How does a small helical protein hold on to a surface where exposed phenylalanines sit among charged side chains? It has to cover the greasy rings without stranding the charges beside them. That was the problem posed by this mostly helical site on a NIPSNAP protein from Bradyrhizobium.

Here is the target: MTAEKLRSHVTYLSELVPDSEGRDVFVGLTYWETIWLIDYRERRARREPGWSRDQAAARELAARHDTAHFEIVTAQAELRFDNPTIH

And here is the starting minibinder, 75 residues long: SERQRRLERRLRGAQENFRKVLELFPDIKAALGLMARNGADPEKVAAMRAITDRVGARIAQSRVELRAFERYVAQ

This is the structural model for those sequences.
Amino acid sequence: MTAEKLRSHVTYLSELVPDSEGRDVFVGLTYWETIWLIDYRERRARREPGWSRDQAAARELAARHDTAHFEIVTAQAELRFDNPTIH
Amino acid sequence: SERQRRLERRLRGAQENFRKVLELFPDIKAALGLMARNGADPEKVAAMRAITDRVGARIAQSRVELRAFERYVAQ
């Protein structure tokens, strides 16, 4: 997975974090879950036969990522409220 | 004076920090909207909405405090 391809699948850079091996992943997901979710979205976009069979699994991964993303950006905002000199 | 320069540096830091919080808030609202649209547990969505509202209130309060600090430093 190239960094360019990964960035094309996010709206906000705050959705990406390095994993323990320094690889960029969707926050809240492992590297393989990130790859799998991107592949699912591409299969859905091109309407590959059978793509919808994975919809429940994709929804679960997306929900986990969305929750983690919310928690990270709210924590960053709260840290700045408590430490106004952080830039 | 050294005191005035310290106050001015603190004000600039507070202004920059406030701007960065304002940039994050759309991300917070977007994440909440995606959770709600994706059919997340209603109790979880309500909790996250409460957090979002609390951040919005803190932004409003921080703006008031920042404006007061600006006036103080301008004396």

Every structure and outcome I describe was predicted by computation, and none was measured. Each step mutated the best binder so far, which I call the parent sequence.

We began with E16Y/M48T, predicted to bind more loosely than the start. E16, on the binder's first helix, had only grazed target H87, while M48, on the second, had rested against target T67 and F70. The variant could not be placed with confidence, so lost cover over F70 was only a possible cause.

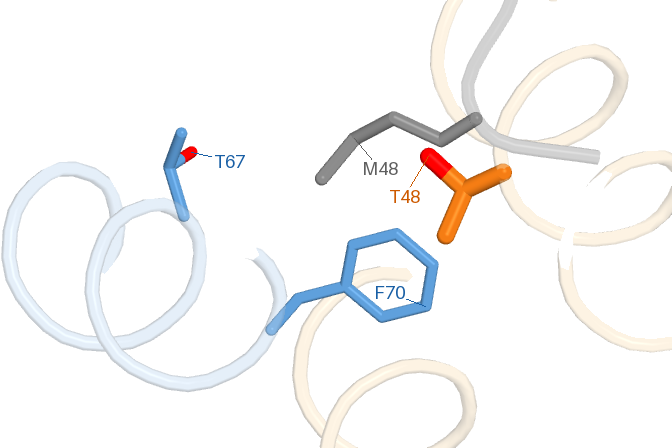
M48T beside target T67 and F70, with the old side chain in gray, the new one in orange and target residues in blue. Each close-up shows one of several predicted models, with close polar atoms joined by dashes; the text follows the consensus of the predictions, so the two can differ.

Next came N17F/K20I, which seemed to hurt predicted binding. In the first helix, N17 had hydrogen-bonded to target R80, backbone included, and K20 had lain against that arginine despite their like charges. No reliable pose emerged, but neither hydrophobic replacement could have supplied side-chain hydrogen bonds.

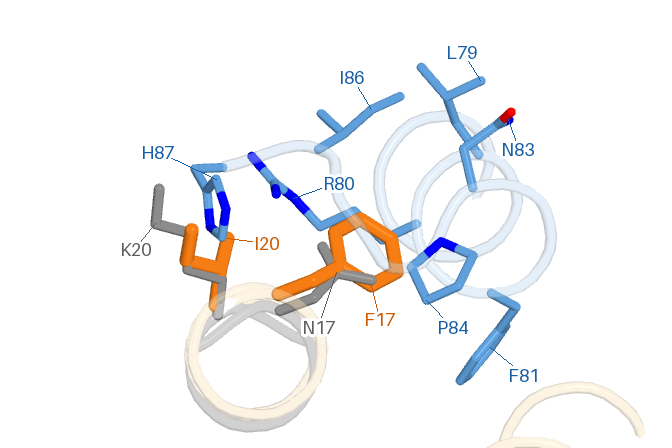
N17F/K20I laid onto the parent's pose, near target R80, F81 and P84.

The I51R variant's computed grip was far tighter, and it became the parent sequence. Isoleucine, on the second helix, had touched target F70 and T74. Arginine kept the T74 contact and formed salt bridges with target E71 and E78. Matching those acids probably outweighed the loss of binder N38's hydrogen bond to target D66 and binder V55's contact with target F81.

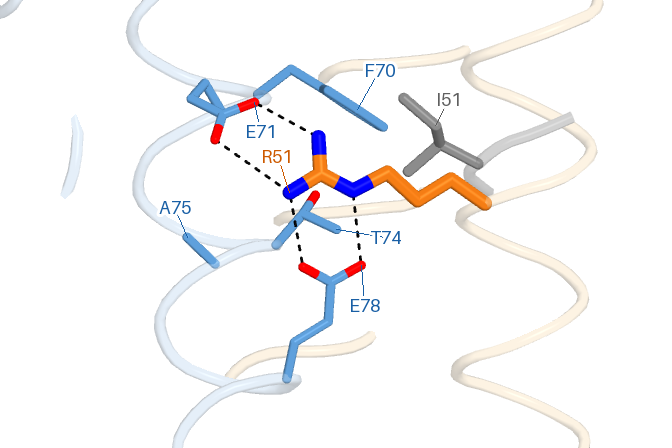
I51R among target F70, E71, T74 and E78.

Applied to this new parent, N17W/R58T strongly disfavored predicted binding. Besides N17's bonds to target R80, it removed a second-helix arginine that had leaned on target F81, bonded to its backbone and paired with target D82. The binder's placement became uncertain, and either mutation could have been responsible.

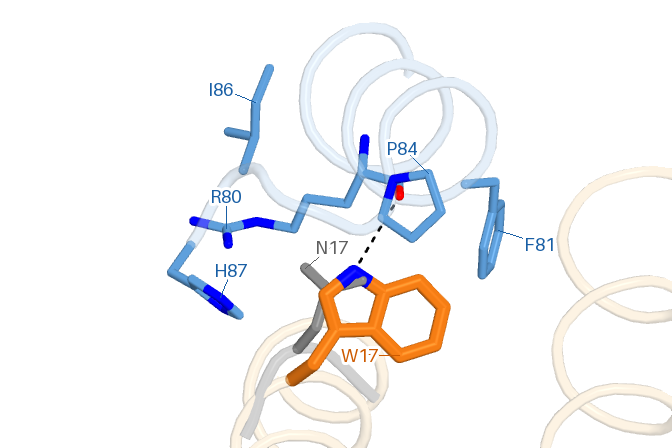
N17W near target R80, F81 and P84.

M35H/V55I came out as probably looser in the model. In the first helix, methionine had covered target D66 and T67; histidine hydrogen-bonded to T67 but left D66. In the second, isoleucine pressed against target T74, A77 and E78, which valine had only brushed. The contacts did not clearly explain the decline.

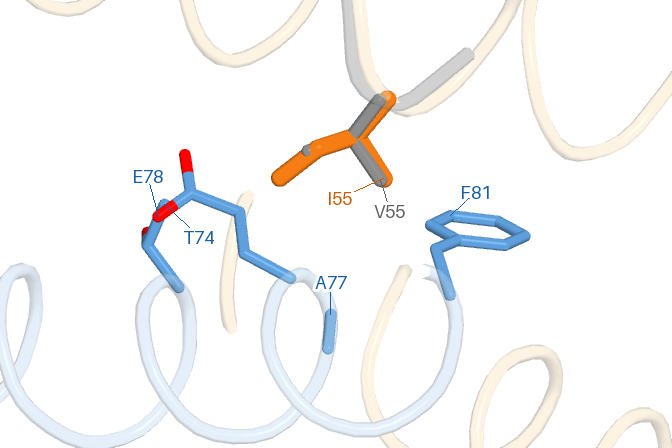
V55I facing target T74, A77, E78 and F81.

R9M/N17I appeared to weaken modelled binding. R9, in the first helix, had scarcely reached target H87, and methionine found no steady partner. Isoleucine at 17 lay against target R80 and P84 without asparagine's hydrogen bonds, and binder R58 lost its bond to the target backbone. Nonpolar contact was perhaps a poor substitute.

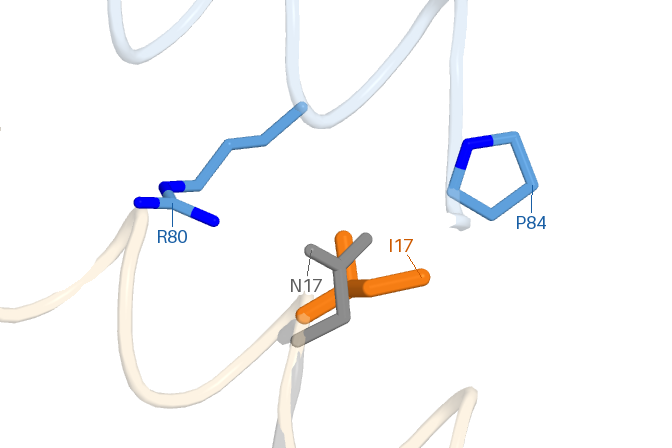
N17I beside target R80 and P84.

With L24F/A31H, the expected grip was far looser. Both positions lay on the first helix, L24 against target Q76 and A77, and A31 against target F70. The larger rings may have crowded the target helix, though there was no trustworthy pose to confirm it.

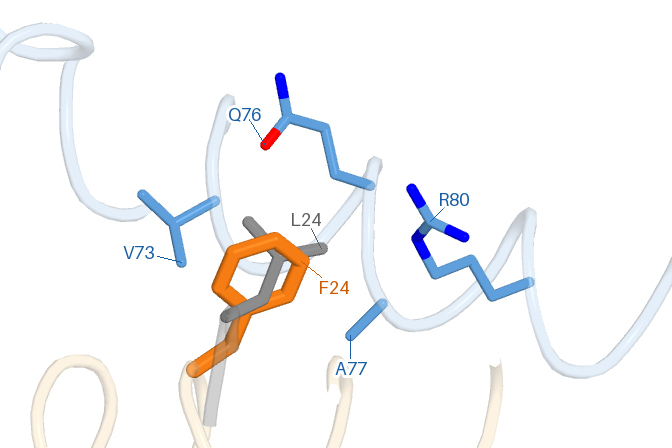
L24F near target V73, Q76, A77 and R80.

A31D/R51N weighed heavily against binding in the prediction, and left the pose unresolved. It put a carboxylate where alanine had met target F70, and removed the positive charge that had paired with target E71 and E78. Either was plausibly costly.

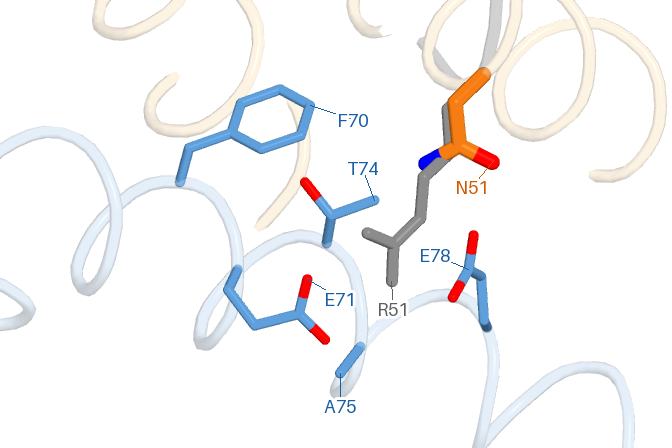
R51N laid onto the parent's pose, near target E71, T74 and E78.

A14E/I28G registered as probably tighter in the model, and both mutations were carried forward. Binder position 14, in the first helix, made no steady target contact before or after. Further along, I28 had sat against target F70, V73 and T74, which glycine hardly reached. Binder V21 and L34 gained contacts with target A77 and D66, respectively, while binder L24 and R51 lost packing against target A77 and E78. Removing bulk may have let the helix settle differently.

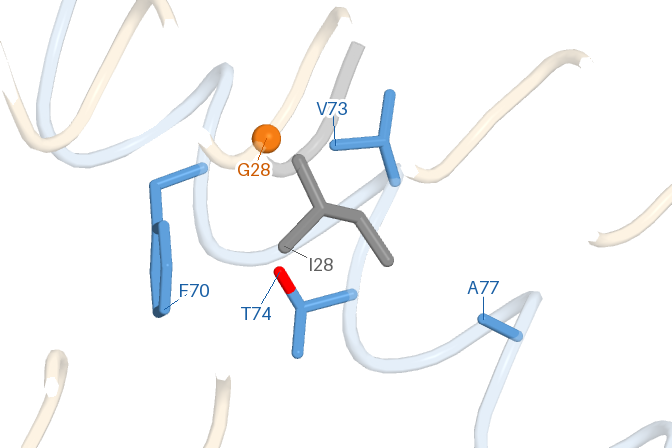
I28G opposite target F70, V73, T74 and A77.

K20A/M48V seemed to hurt predicted binding badly. It shortened two side chains that had reached the target, K20 to R80 and M48 to F70. No dependable pose resulted, and the two effects could not be separated.

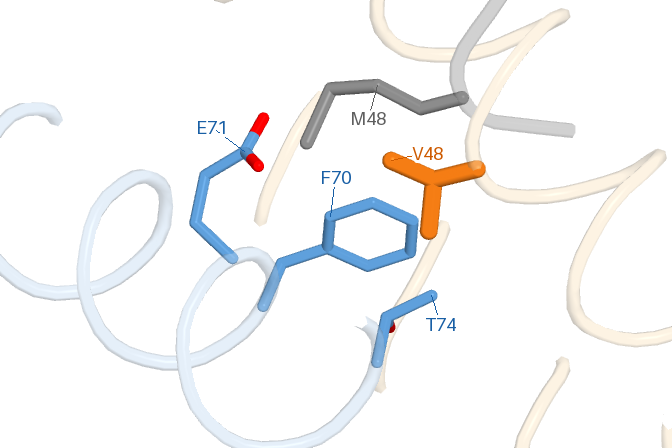
M48V laid onto the parent's pose, near target F70, E71 and T74.

The L24I variant's modelled hold was far looser. Leucine had touched target V73 and Q76, whereas isoleucine touched Q76 and A77. Binder A31 also lost target H69, and binder K44 lost its hydrogen bond to target T67. Since the two side chains are isomers, shape was the likely issue: branching nearer the backbone may have shifted the fit.

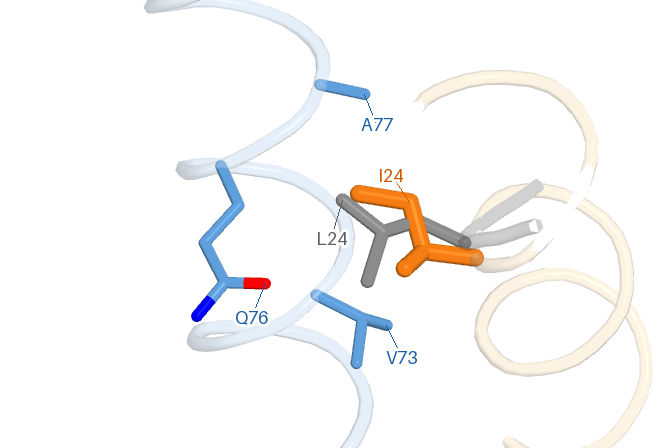
L24I against target V73, Q76 and A77.

Introduced into the parent sequence, N17Q/R58F sharply disfavored computed binding, with no convincing pose. Glutamine kept the amide that had bonded to target R80 but moved it a carbon further out. Phenylalanine could not reproduce the salt bridge to target D82. Either change might have undone this end of the interface.

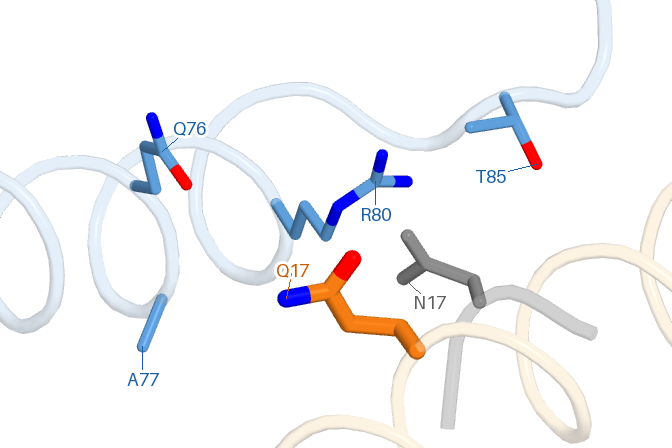
N17Q laid onto the parent's pose, near target Q76, A77 and R80.

G28I was flagged by the prediction as probably looser. Isoleucine regained its packing against target F70, V73 and T74, and some contacts returned elsewhere, but binder R58 lost its bond to the backbone of target F81. Because binder E14 stayed in place, this step indicated that glycine itself was helping.

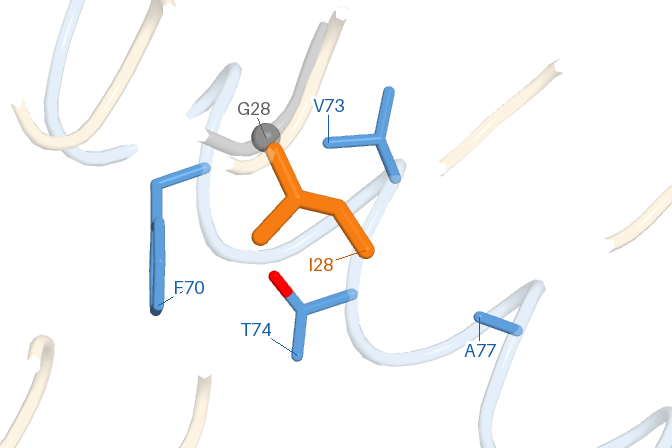
G28I opposite target F70, V73, T74 and A77.

G28A appeared to damage predicted binding severely. The added methyl group met target F70, and binder R51 regained packing against target E78, while binder A31 lost target H69. Alanine fared worse than the larger isoleucine, so simple crowding could not be the whole story, and the contacts did not explain so large a loss.

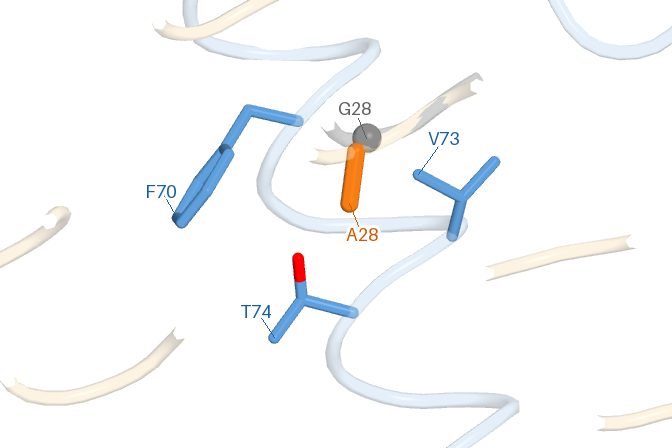
G28A beside target F70, V73 and T74.

For K20E/L32I, the computed grip was much weaker and the pose unsettled. K20 had lain along target R80, and L32, also in the first helix, against target F70. Glutamate might have been expected to attract R80, but any such benefit failed to carry the pair. Disturbed packing at either position could have been the cause.

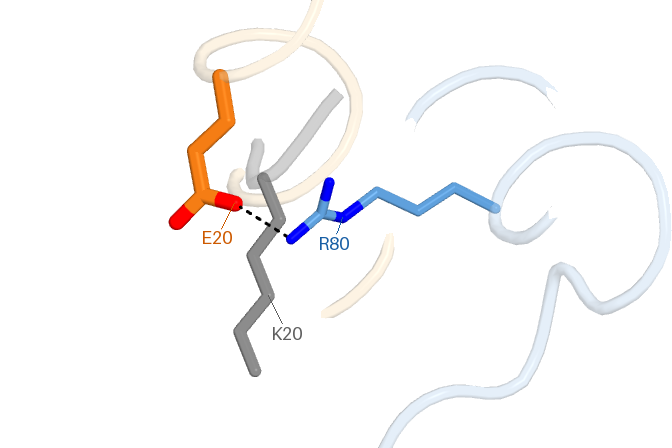
K20E next to target R80.

Applied to the parent sequence, D27Q/M48A favored predicted binding and was kept. Glutamine, in the first helix, preserved aspartate's contacts with target Y12 and V73 and its hydrogen bond to target S14, without the charge. Alanine still touched target F70, which binder M35 now reached too. Other contacts came and went, including the loss of hydrogen bonds from binder K44 and R58, and neither mutation could be credited alone.

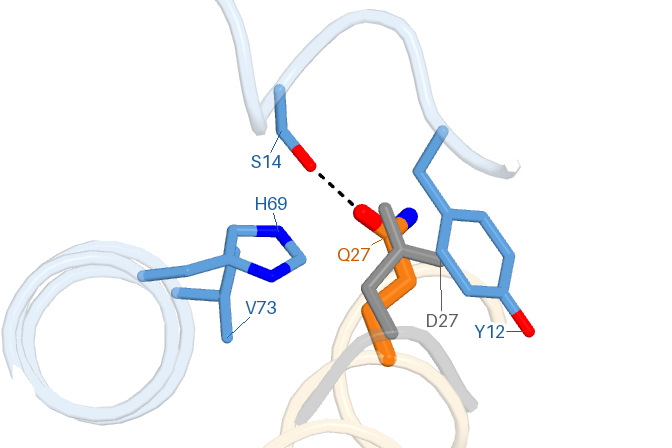
D27Q among target Y12, S14, H69 and V73.

The best design overall thus carried A14E/D27Q/I28G/M48A/I51R. It was predicted to bind far better than the start, with a confidently modelled interface.

Here is its sequence: SERQRRLERRLRGEQENFRKVLELFPQGKAALGLMARNGADPEKVAAARARTDRVGARIAQSRVELRAFERYVAQ

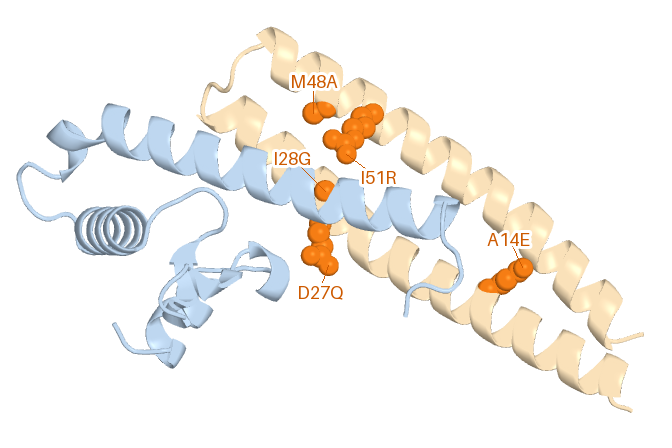
The whole final complex, with the target in pale blue, the binder in pale orange and side chains that differ from the start as orange spheres.

So what did this target want? The predictions most clearly favored arginine at binder position 51, paired with target E78, along with glycine at 28 and leucine at 24 facing the target helix. In the best design, binder A31, L32, M35 and A48 surrounded target F70, and binder V21 and I59 covered target F81. Polar partners completed the interface: binder N17 for target R80, binder R58 for target D82, and binder Q27, favored together with A48, for target S14.

The predictions disfavored isoleucine at 24 and either alanine or isoleucine at 28. They also went against every variant that replaced binder N17, K20, A31 or R58, or put threonine or valine at 48, although those mutations always came in pairs. Overall, they favored a well-placed positive charge and a close fit of shape over added hydrophobic bulk.